# Reshaping a minibinder for a bacterial DNA methyltransferase-family domain

The target, a bacterial methylated-DNA-[protein]-cysteine S-methyltransferase DNA binding domain-containing protein: MTETTQRIIEQILAVPKGKVSTYRDIAARAGLPNGARQTVMVLHSMSEKYSLPWYRIIRSNGTIALEGEGRELQISLLRTEGVKVSRQGRIDLNKYLVKN

The starting binder, 84 residues long: DEEDEEDDEFEKEFAAIMRSFYISYERIKKNGDADAEKILDKFRKSLEKLMEKYNLDPDEKELAKEAFELKKKLLEELIRKLKQ

Computed backbone of the complex, before any changes:
Amino acid sequence: MTETTQRIIEQILAVPKGKVSTYRDIAARAGLPNGARQTVMVLHSMSEKYSLPWYRIIRSNGTIALEGEGRELQISLLRTEGVKVSRQGRIDLNKYLVKN
Amino acid sequence: DEEDEEDDEFEKEFAAIMRSFYISYERIKKNGDADAEKILDKFRKSLEKLMEKYNLDPDEKELAKEAFELKKKLLEELIRKLKQ
Repeated sequence: MTETTQRIIEQILAVPKGKVSTYRDIAARAGLPNGARQTVMVLHSMSEKYSLPWYRIIRSNGTIALEGEGRELQISLLRTEGVKVSRQGRIDLNKYLVKN
Repeated sequence: DEEDEEDDEFEKEFAAIMRSFYISYERIKKNGDADAEKILDKFRKSLEKLMEKYNLDPDEKELAKEAFELKKKLLEELIRKLKQ
């Protein structure tokens, strides 16, 4: 596992319960100014192995990227953690975005 | 916005490749030995097509290769256990 991959994993794991982060922010904190695709690849290939809180990662505009059953599962998990998700699938970043 | 649309398609395609591998893995686990070399070849080729379609840079390709090696190791471990 490269240091880049390890950093991405660490940043995802650092998102606390009840908060969200974005693909862009995770990548930037991992030192990758254009690393959104790498973040996507980590989430879809490594979440089970490393028990990543993948559902806490959303788009920079406060919306959920996944569609179908994956979208509904992500919404349910976020709501269980106390994150408000509107009927349109929007999350108030002013309230829920991790601010470190 | 154009970047969001292209990245959404990338995510869908990458997720589909991972899901296709998972389905093959579970089929082997349930039904016994299958052609693991054919499964890995399909998986590798799918990732190579993705890398080419989206013009992945070297760092992105490296991560796709790490994903491949992770899944290859899982499949090899499964096959070894089934031969016991």

The site centers on a target helix carrying Arg37, Gln38, Val40, Met41, His44 and Ser45, with Thr2 and a loop bearing Arg59 nearby. The binder meets it mainly with its first and third helices. All structures here come from models, and every effect on binding is predicted from them rather than measured.

Each variant changes the template, the best design so far, and is compared with it.

## Asp8 to Ser, Phe14 to Ile, Ala64 to Glu

Binder Asp8 forms a salt bridge with target Arg59, Phe14 rests against target Met41, His44 and Ser45, and Ala64 grazes Met41. The predicted binding outcome, relative to the template, is a large loss.

Ser8 cannot keep the bridge, Ile14 no longer reaches target Ser45, and Glu64 adds little. Lost charge pairing and a smaller hydrophobic side chain could both contribute.

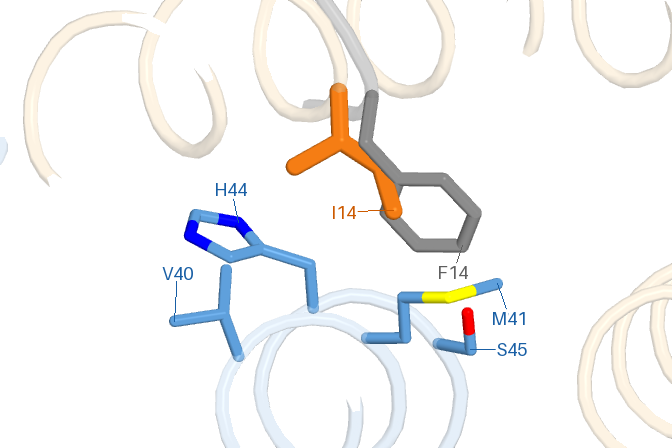
Phe14 to Ile beside Val40, Met41, His44 and Ser45, with the old side chain gray, the new one orange and target residues blue. Throughout, dashed lines are the polar contacts of just the one model drawn; some don't hold up in repeat predictions, and the text doesn't count them.

## Leu63 to Thr, Leu70 to Val

In the binder's third helix, Leu63 contacts target Gln38, Met41 and Val42, while Leu70 contacts target Met46 and Lys49. It would seem that these changes leave predicted affinity about where it was, so the template stays.

The shorter side chains give up target Val42 and Lys49, but Thr63 hydrogen-bonds to Gln38, which may compensate.

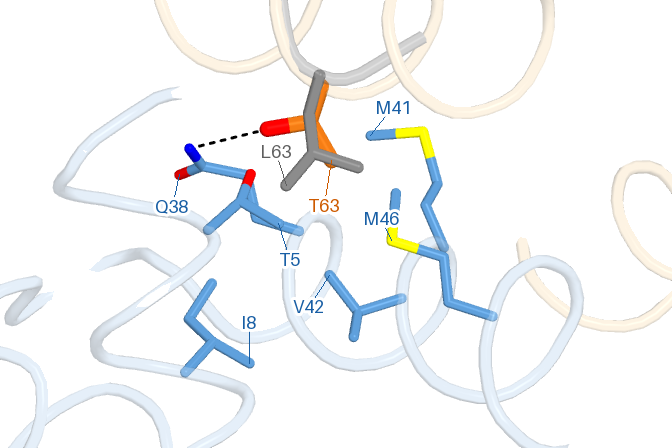
Leu63 to Thr, with target Gln38, Met41 and Val42.

## Phe10 to Tyr, Ala64 to Asn

Binder Phe10 lies against target Arg37, Val40 and Met41, and Ala64 just reaches Met41. The substitutions sharply reduce modelled affinity.

Tyr10 loses target Val40, while Asn64 presses against Met41. Both bring polar groups to a greasy patch, where shedding water may cost more than it returns.

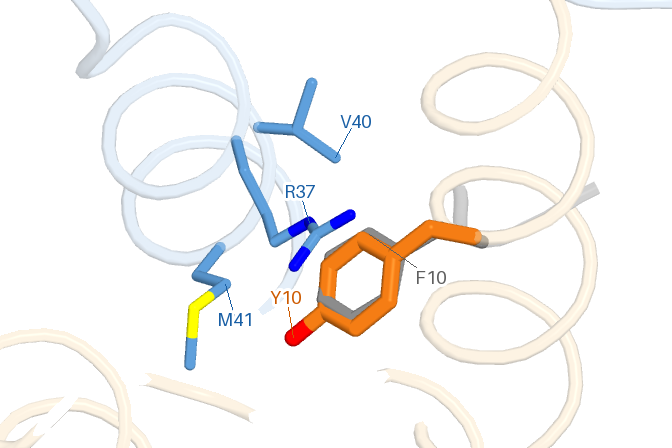
Phe10 to Tyr, with target Arg37, Val40 and Met41.

## Met18 to His, Leu63 to Asn

Binder Met18 covers target His44 and Ser45, and Leu63 sits on target Gln38, Met41 and Val42. Against the template, the computed outcome is a heavy loss.

His18 keeps the same neighbors. Asn63 trades target Val42 for a hydrogen bond to Gln38's backbone. Threonine made a similar trade without apparent harm, so the contacts alone do not explain this drop.

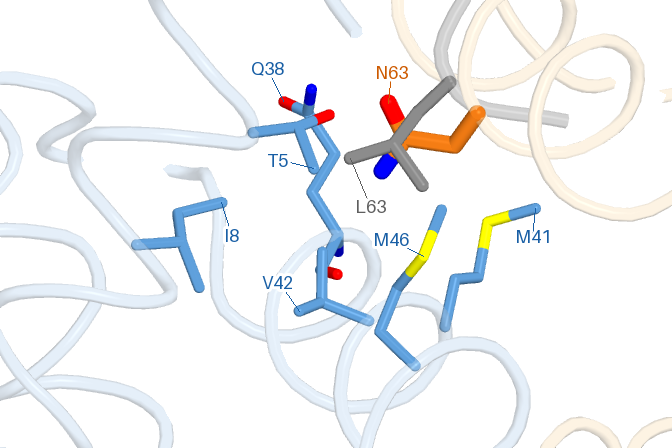
Leu63 to Asn, with target Gln38, Met41 and Val42.

## Phe14 to Gln, Glu66 to Ala

Binder Phe14 spans target Met41, His44 and Ser45, while Glu66 hydrogen-bonds to target Thr2 and Thr5. The pair appears to leave predicted affinity far lower.

The model finds no reliable placement for the binder. Removing an aromatic ring and a hydrogen-bonding group together may weaken the hold of both helices.

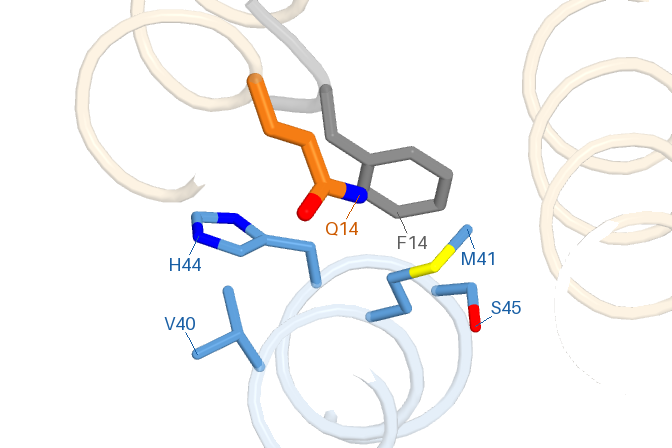
Phe14 to Gln, with target Val40, Met41, His44 and Ser45.

## Lys12 to Asn, Glu60 to Gln

Binder Lys12 pairs with target Glu67, and Glu60 lies along target Arg37 and Gln38. These substitutions are roughly neutral for predicted affinity and are not kept.

Asn12 replaces the salt bridge with hydrogen bonds to the backbone of target Ala65 and Glu67. Gln60 keeps glutamate's length and neighbors, suggesting that charge is dispensable there.

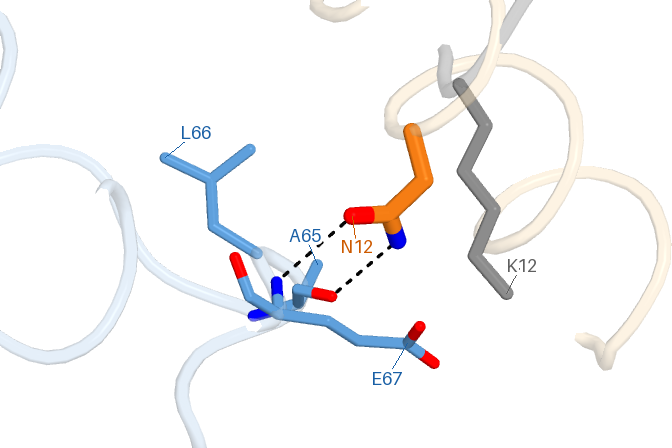
Lys12 to Asn, with target Ala65, Leu66 and Glu67.

## Phe10 to Lys, Asp59 to Ala, Glu60 to Ala

Binder Phe10 and Glu60 both contact target Arg37, with Phe10 also covering Val40 and Met41. Binder Asp59 only brushes target Gln38. The predicted result for binding is a large loss.

No dependable pose emerges. Adding a positive charge near target Arg37 while removing nearby acids is plausibly unfavorable, as is losing the ring.

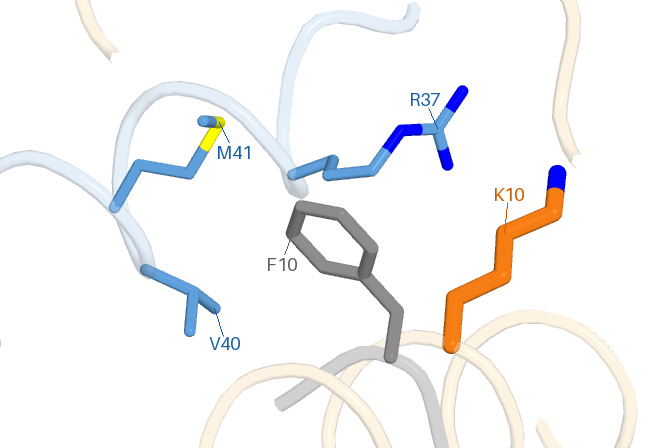
Phe10 to Lys, with target Arg37, Val40 and Met41.

## Lys12 to Pro, Asp59 to Glu

Binder Lys12 bridges to target Glu67, and Asp59 skims target Gln38. Modelled affinity seems to stay where it was, and so does the template.

Pro12 makes no lasting contact, and Glu59 only grazes target Leu32 and Gln38. Even with helix-disrupting proline the design holds up, so the lysine's bridge probably contributes little.

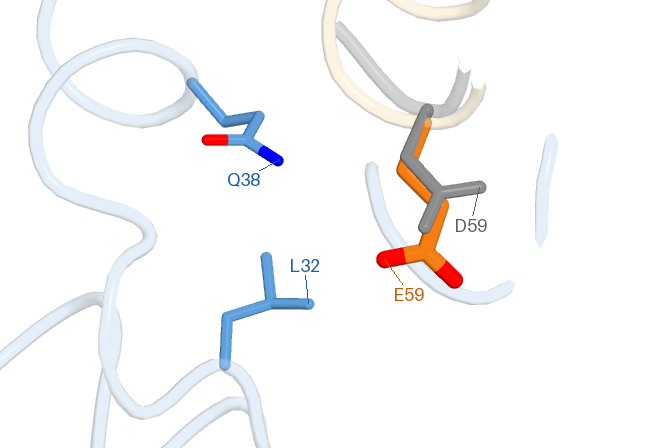
Asp59 to Glu, with target Leu32 and Gln38.

## Glu11 to Met, Tyr54 to Asp

Binder Glu11 touches target Val40 and hydrogen-bonds to His44. Tyr54, in the binder's second helix, lies against target Arg37 and makes a hydrogen bond to it involving backbone. The substitutions reduce predicted affinity.

Met11 reaches target Tyr23 and Val40 but gives up His44, and Asp54 hardly meets Arg37. Either loss could matter, and an acid near an arginine evidently does not guarantee a salt bridge.

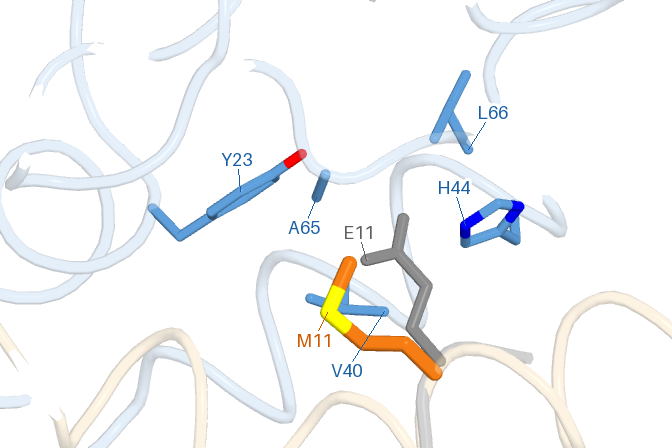
Glu11 to Met, with target Tyr23, Val40 and His44.

## Ala15 to Ser, Leu56 to Asn

Binder Ala15 sits against target His44, while Leu56, in a loop, makes glancing contact with target Arg37. Compared with the template, the computed outcome is a steep loss.

The binder's placement becomes uncertain, which such modest contacts do not explain. One possibility is that Leu56 supports the binder's own fold.

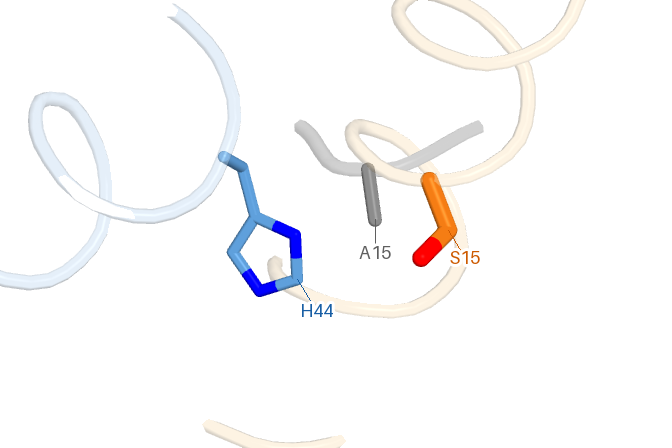
Ala15 to Ser beside target His44, with the variant laid onto the template's pose.

## Glu11 to Trp, Leu70 to Ile

Binder Glu11 contacts target Val40 and hydrogen-bonds to His44, and Leu70 meets target Met46 and Lys49. It would seem that the changes leave predicted affinity lower.

Trp11 touches target Val40, Ala65 and Leu66, while Ile70 keeps leucine's partners. As with methionine at position 11, the His44 bond disappears, hinting that extra hydrophobic surface cannot replace it.

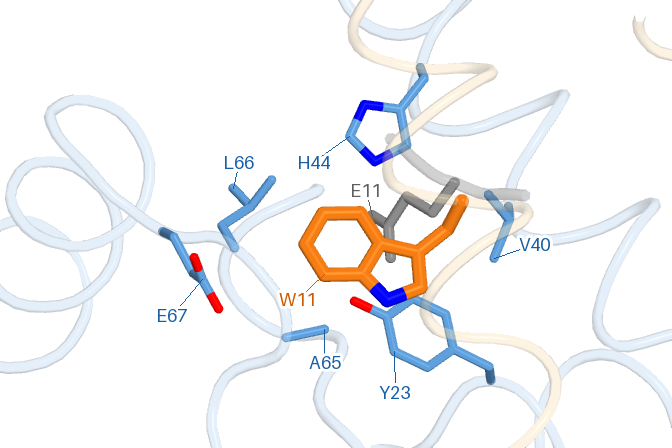
Glu11 to Trp, with target Val40, His44, Ala65 and Leu66.

## Lys12 to Asp, Glu60 to Asp

Binder Lys12 pairs with target Glu67, and Glu60 runs alongside target Arg37 and Gln38. The substitutions greatly reduce modelled affinity.

The model cannot settle on a pose. Position 12 has already tolerated very different residues, so suspicion falls on Asp60, which is shorter and less suited to helices, though this pair cannot prove it.

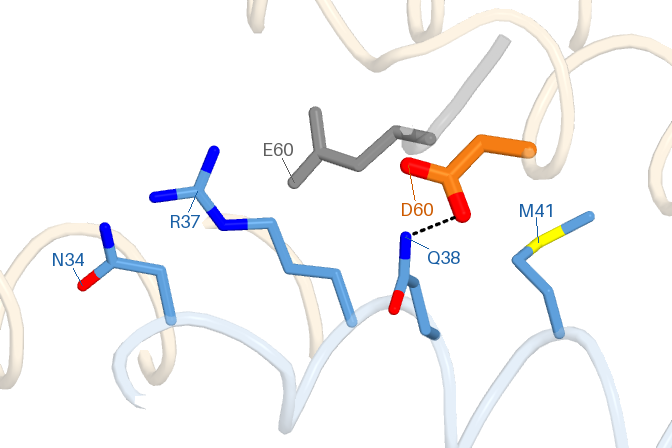
Glu60 to Asp, with target Asn34, Arg37, Gln38 and Met41.

## Asp59 to Pro, Glu60 to Asp, Leu63 to His

All of these binder residues meet target Gln38, Asp59 only lightly. Glu60 also contacts target Arg37, and Leu63 reaches Met41 and Val42. The predicted binding outcome is a large loss.

No trustworthy arrangement is found. Asp60 is again present, but proline could distort the helix and histidine may fit the hydrophobic patch poorly.

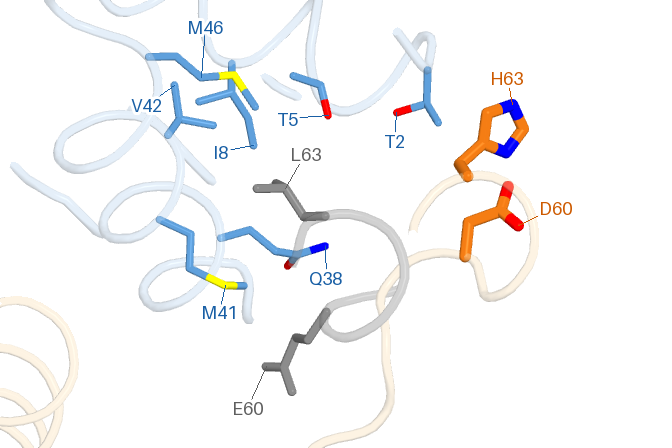
Leu63 to His and Glu60 to Asp near target Gln38, Met41 and Val42, with the variant laid onto the template's pose.

## Lys12 to Asp, Ala15 to Ile, Asp59 to Glu

Binder Lys12 bridges to target Glu67, Ala15 touches target His44, and Asp59 brushes target Gln38. Together the changes appear to leave predicted affinity higher, and this variant becomes the template.

Asp12 now pairs with target Arg59, as does binder Glu11. Ile15 extends from target His44 to Leu66, while Glu59 remains peripheral. The acid cluster and the fuller hydrophobic contact are likely contributors, though neither is tested alone. Asp12's presence here also adds to the suspicion of Asp60.

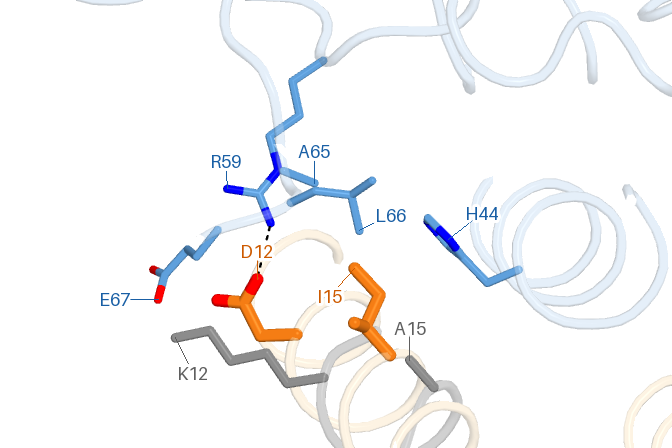
Ala15 to Ile and Lys12 to Asp, with target His44, Arg59, Leu66 and Glu67.

## Asp7 to Leu, Tyr54 to Phe

Binder Asp7 forms a salt bridge with target Arg37, which Tyr54 also leans on and hydrogen-bonds to. The substitutions enhance predicted affinity, and both enter the template.

Leu7 nestles among target Tyr23, Ala36, Arg37 and Val40, probably using nonpolar surface that aspartate could not. Phe54 retains tyrosine's contacts without the hydroxyl. Target Arg37 gains a salt bridge with binder Glu60, and target Arg24 gains one with binder Glu3.

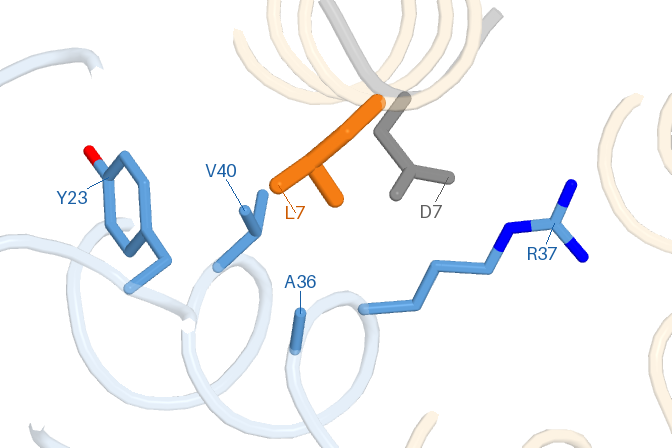
Asp7 to Leu, with target Tyr23, Ala36, Arg37 and Val40.

## Asp4 to Ala, Asp12 to Ser, Leu56 to Asp

Binder Asp4 pairs with target Arg24, Asp12 pairs with target Arg59, and Leu56 grazes target Arg37 and Met41. Against the updated template, the computed binding outcome is a loss.

None of the replacements holds a stable contact, and binder Glu11 loses its bridge to target Arg59. Weaker charge pairing is a plausible cause, though Asp56 may contribute.

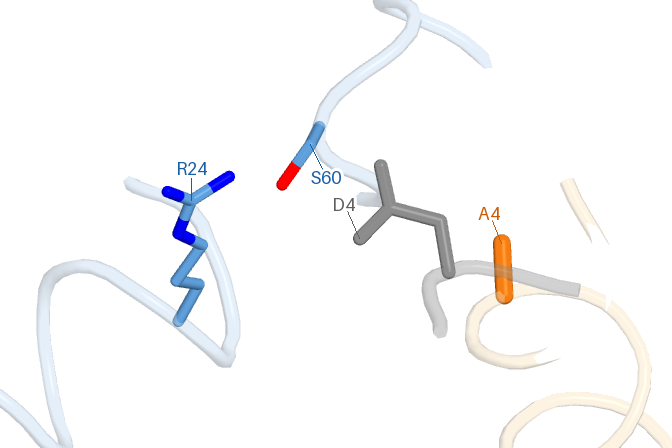
Asp4 to Ala, with target Arg24 and Ser60.

## Glu59 to Ala, Leu70 to Phe

Binder Glu59 skims target Gln38, and Leu70 rests on target Met46 and Lys49. Predicted affinity seems to remain about where it was, so the template stands.

Ala59 stays marginal, and Phe70 adds contact with target Ser45. Elsewhere contacts come and go, with binder Leu7 losing target Val40, so any benefit may be cancelled.

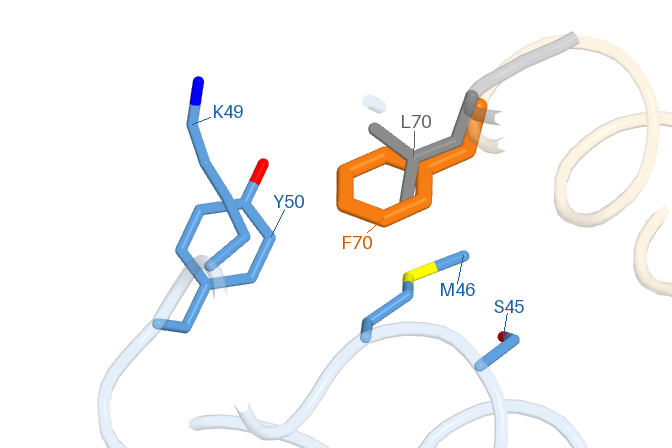
Leu70 to Phe, with target Ser45, Met46, Lys49 and Tyr50.

## What this target wants

The best design overall: DEEDEELDEFEDEFIAIMRSFYISYERIKKNGDADAEKILDKFRKSLEKLMEKFNLDPEEKELAKEAFELKKKLLEELIRKLKQ

It carries Asp7 to Leu, Lys12 to Asp, Ala15 to Ile, Tyr54 to Phe and Asp59 to Glu. It is predicted to bind better than the starting design, with a confidently modelled interface.

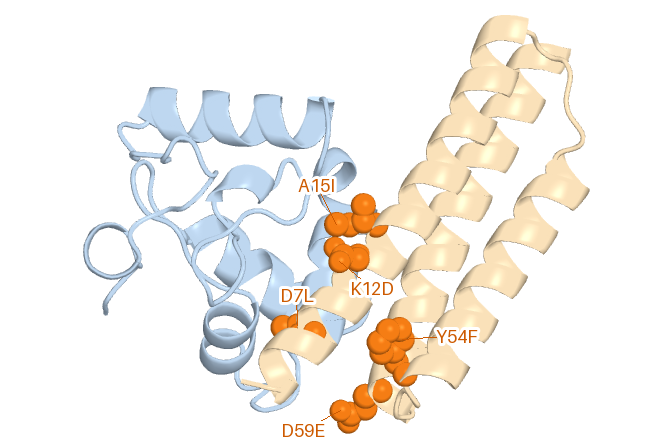
The final complex, with the target pale blue, the binder pale orange and side chains that differ from the start as orange spheres.

The predictions favor a hydrophobic stripe along the binder's first helix: Leu7, Phe10, Phe14, Ile15 and Met18, covering the target from Tyr23 and Arg37 to Ser45 and Leu66. They also favor acids beside it, with binder Asp1, Glu3 and Asp4 facing target Arg24, and Asp8, Glu11 and Asp12 facing target Arg59. Glu11 additionally hydrogen-bonds to target Tyr23 and His44.

Elsewhere on the binder, the models favor an aromatic ring at 54 and a glutamate-length side chain at 60, both against target Arg37. Leu63 covers target Met41 and Val42, although threonine is tolerated, and Glu66 holds target Thr2 and Thr5. Position 59 looks permissive, and position 70 accepts several hydrophobic sizes.

Because changes came in groups, the cautions are inferences. The predictions argue against replacing Phe10 or Phe14, making position 11 hydrophobic, making Leu56 polar, shortening Glu60, or stripping the acids that face the target's Arg24 and Arg59.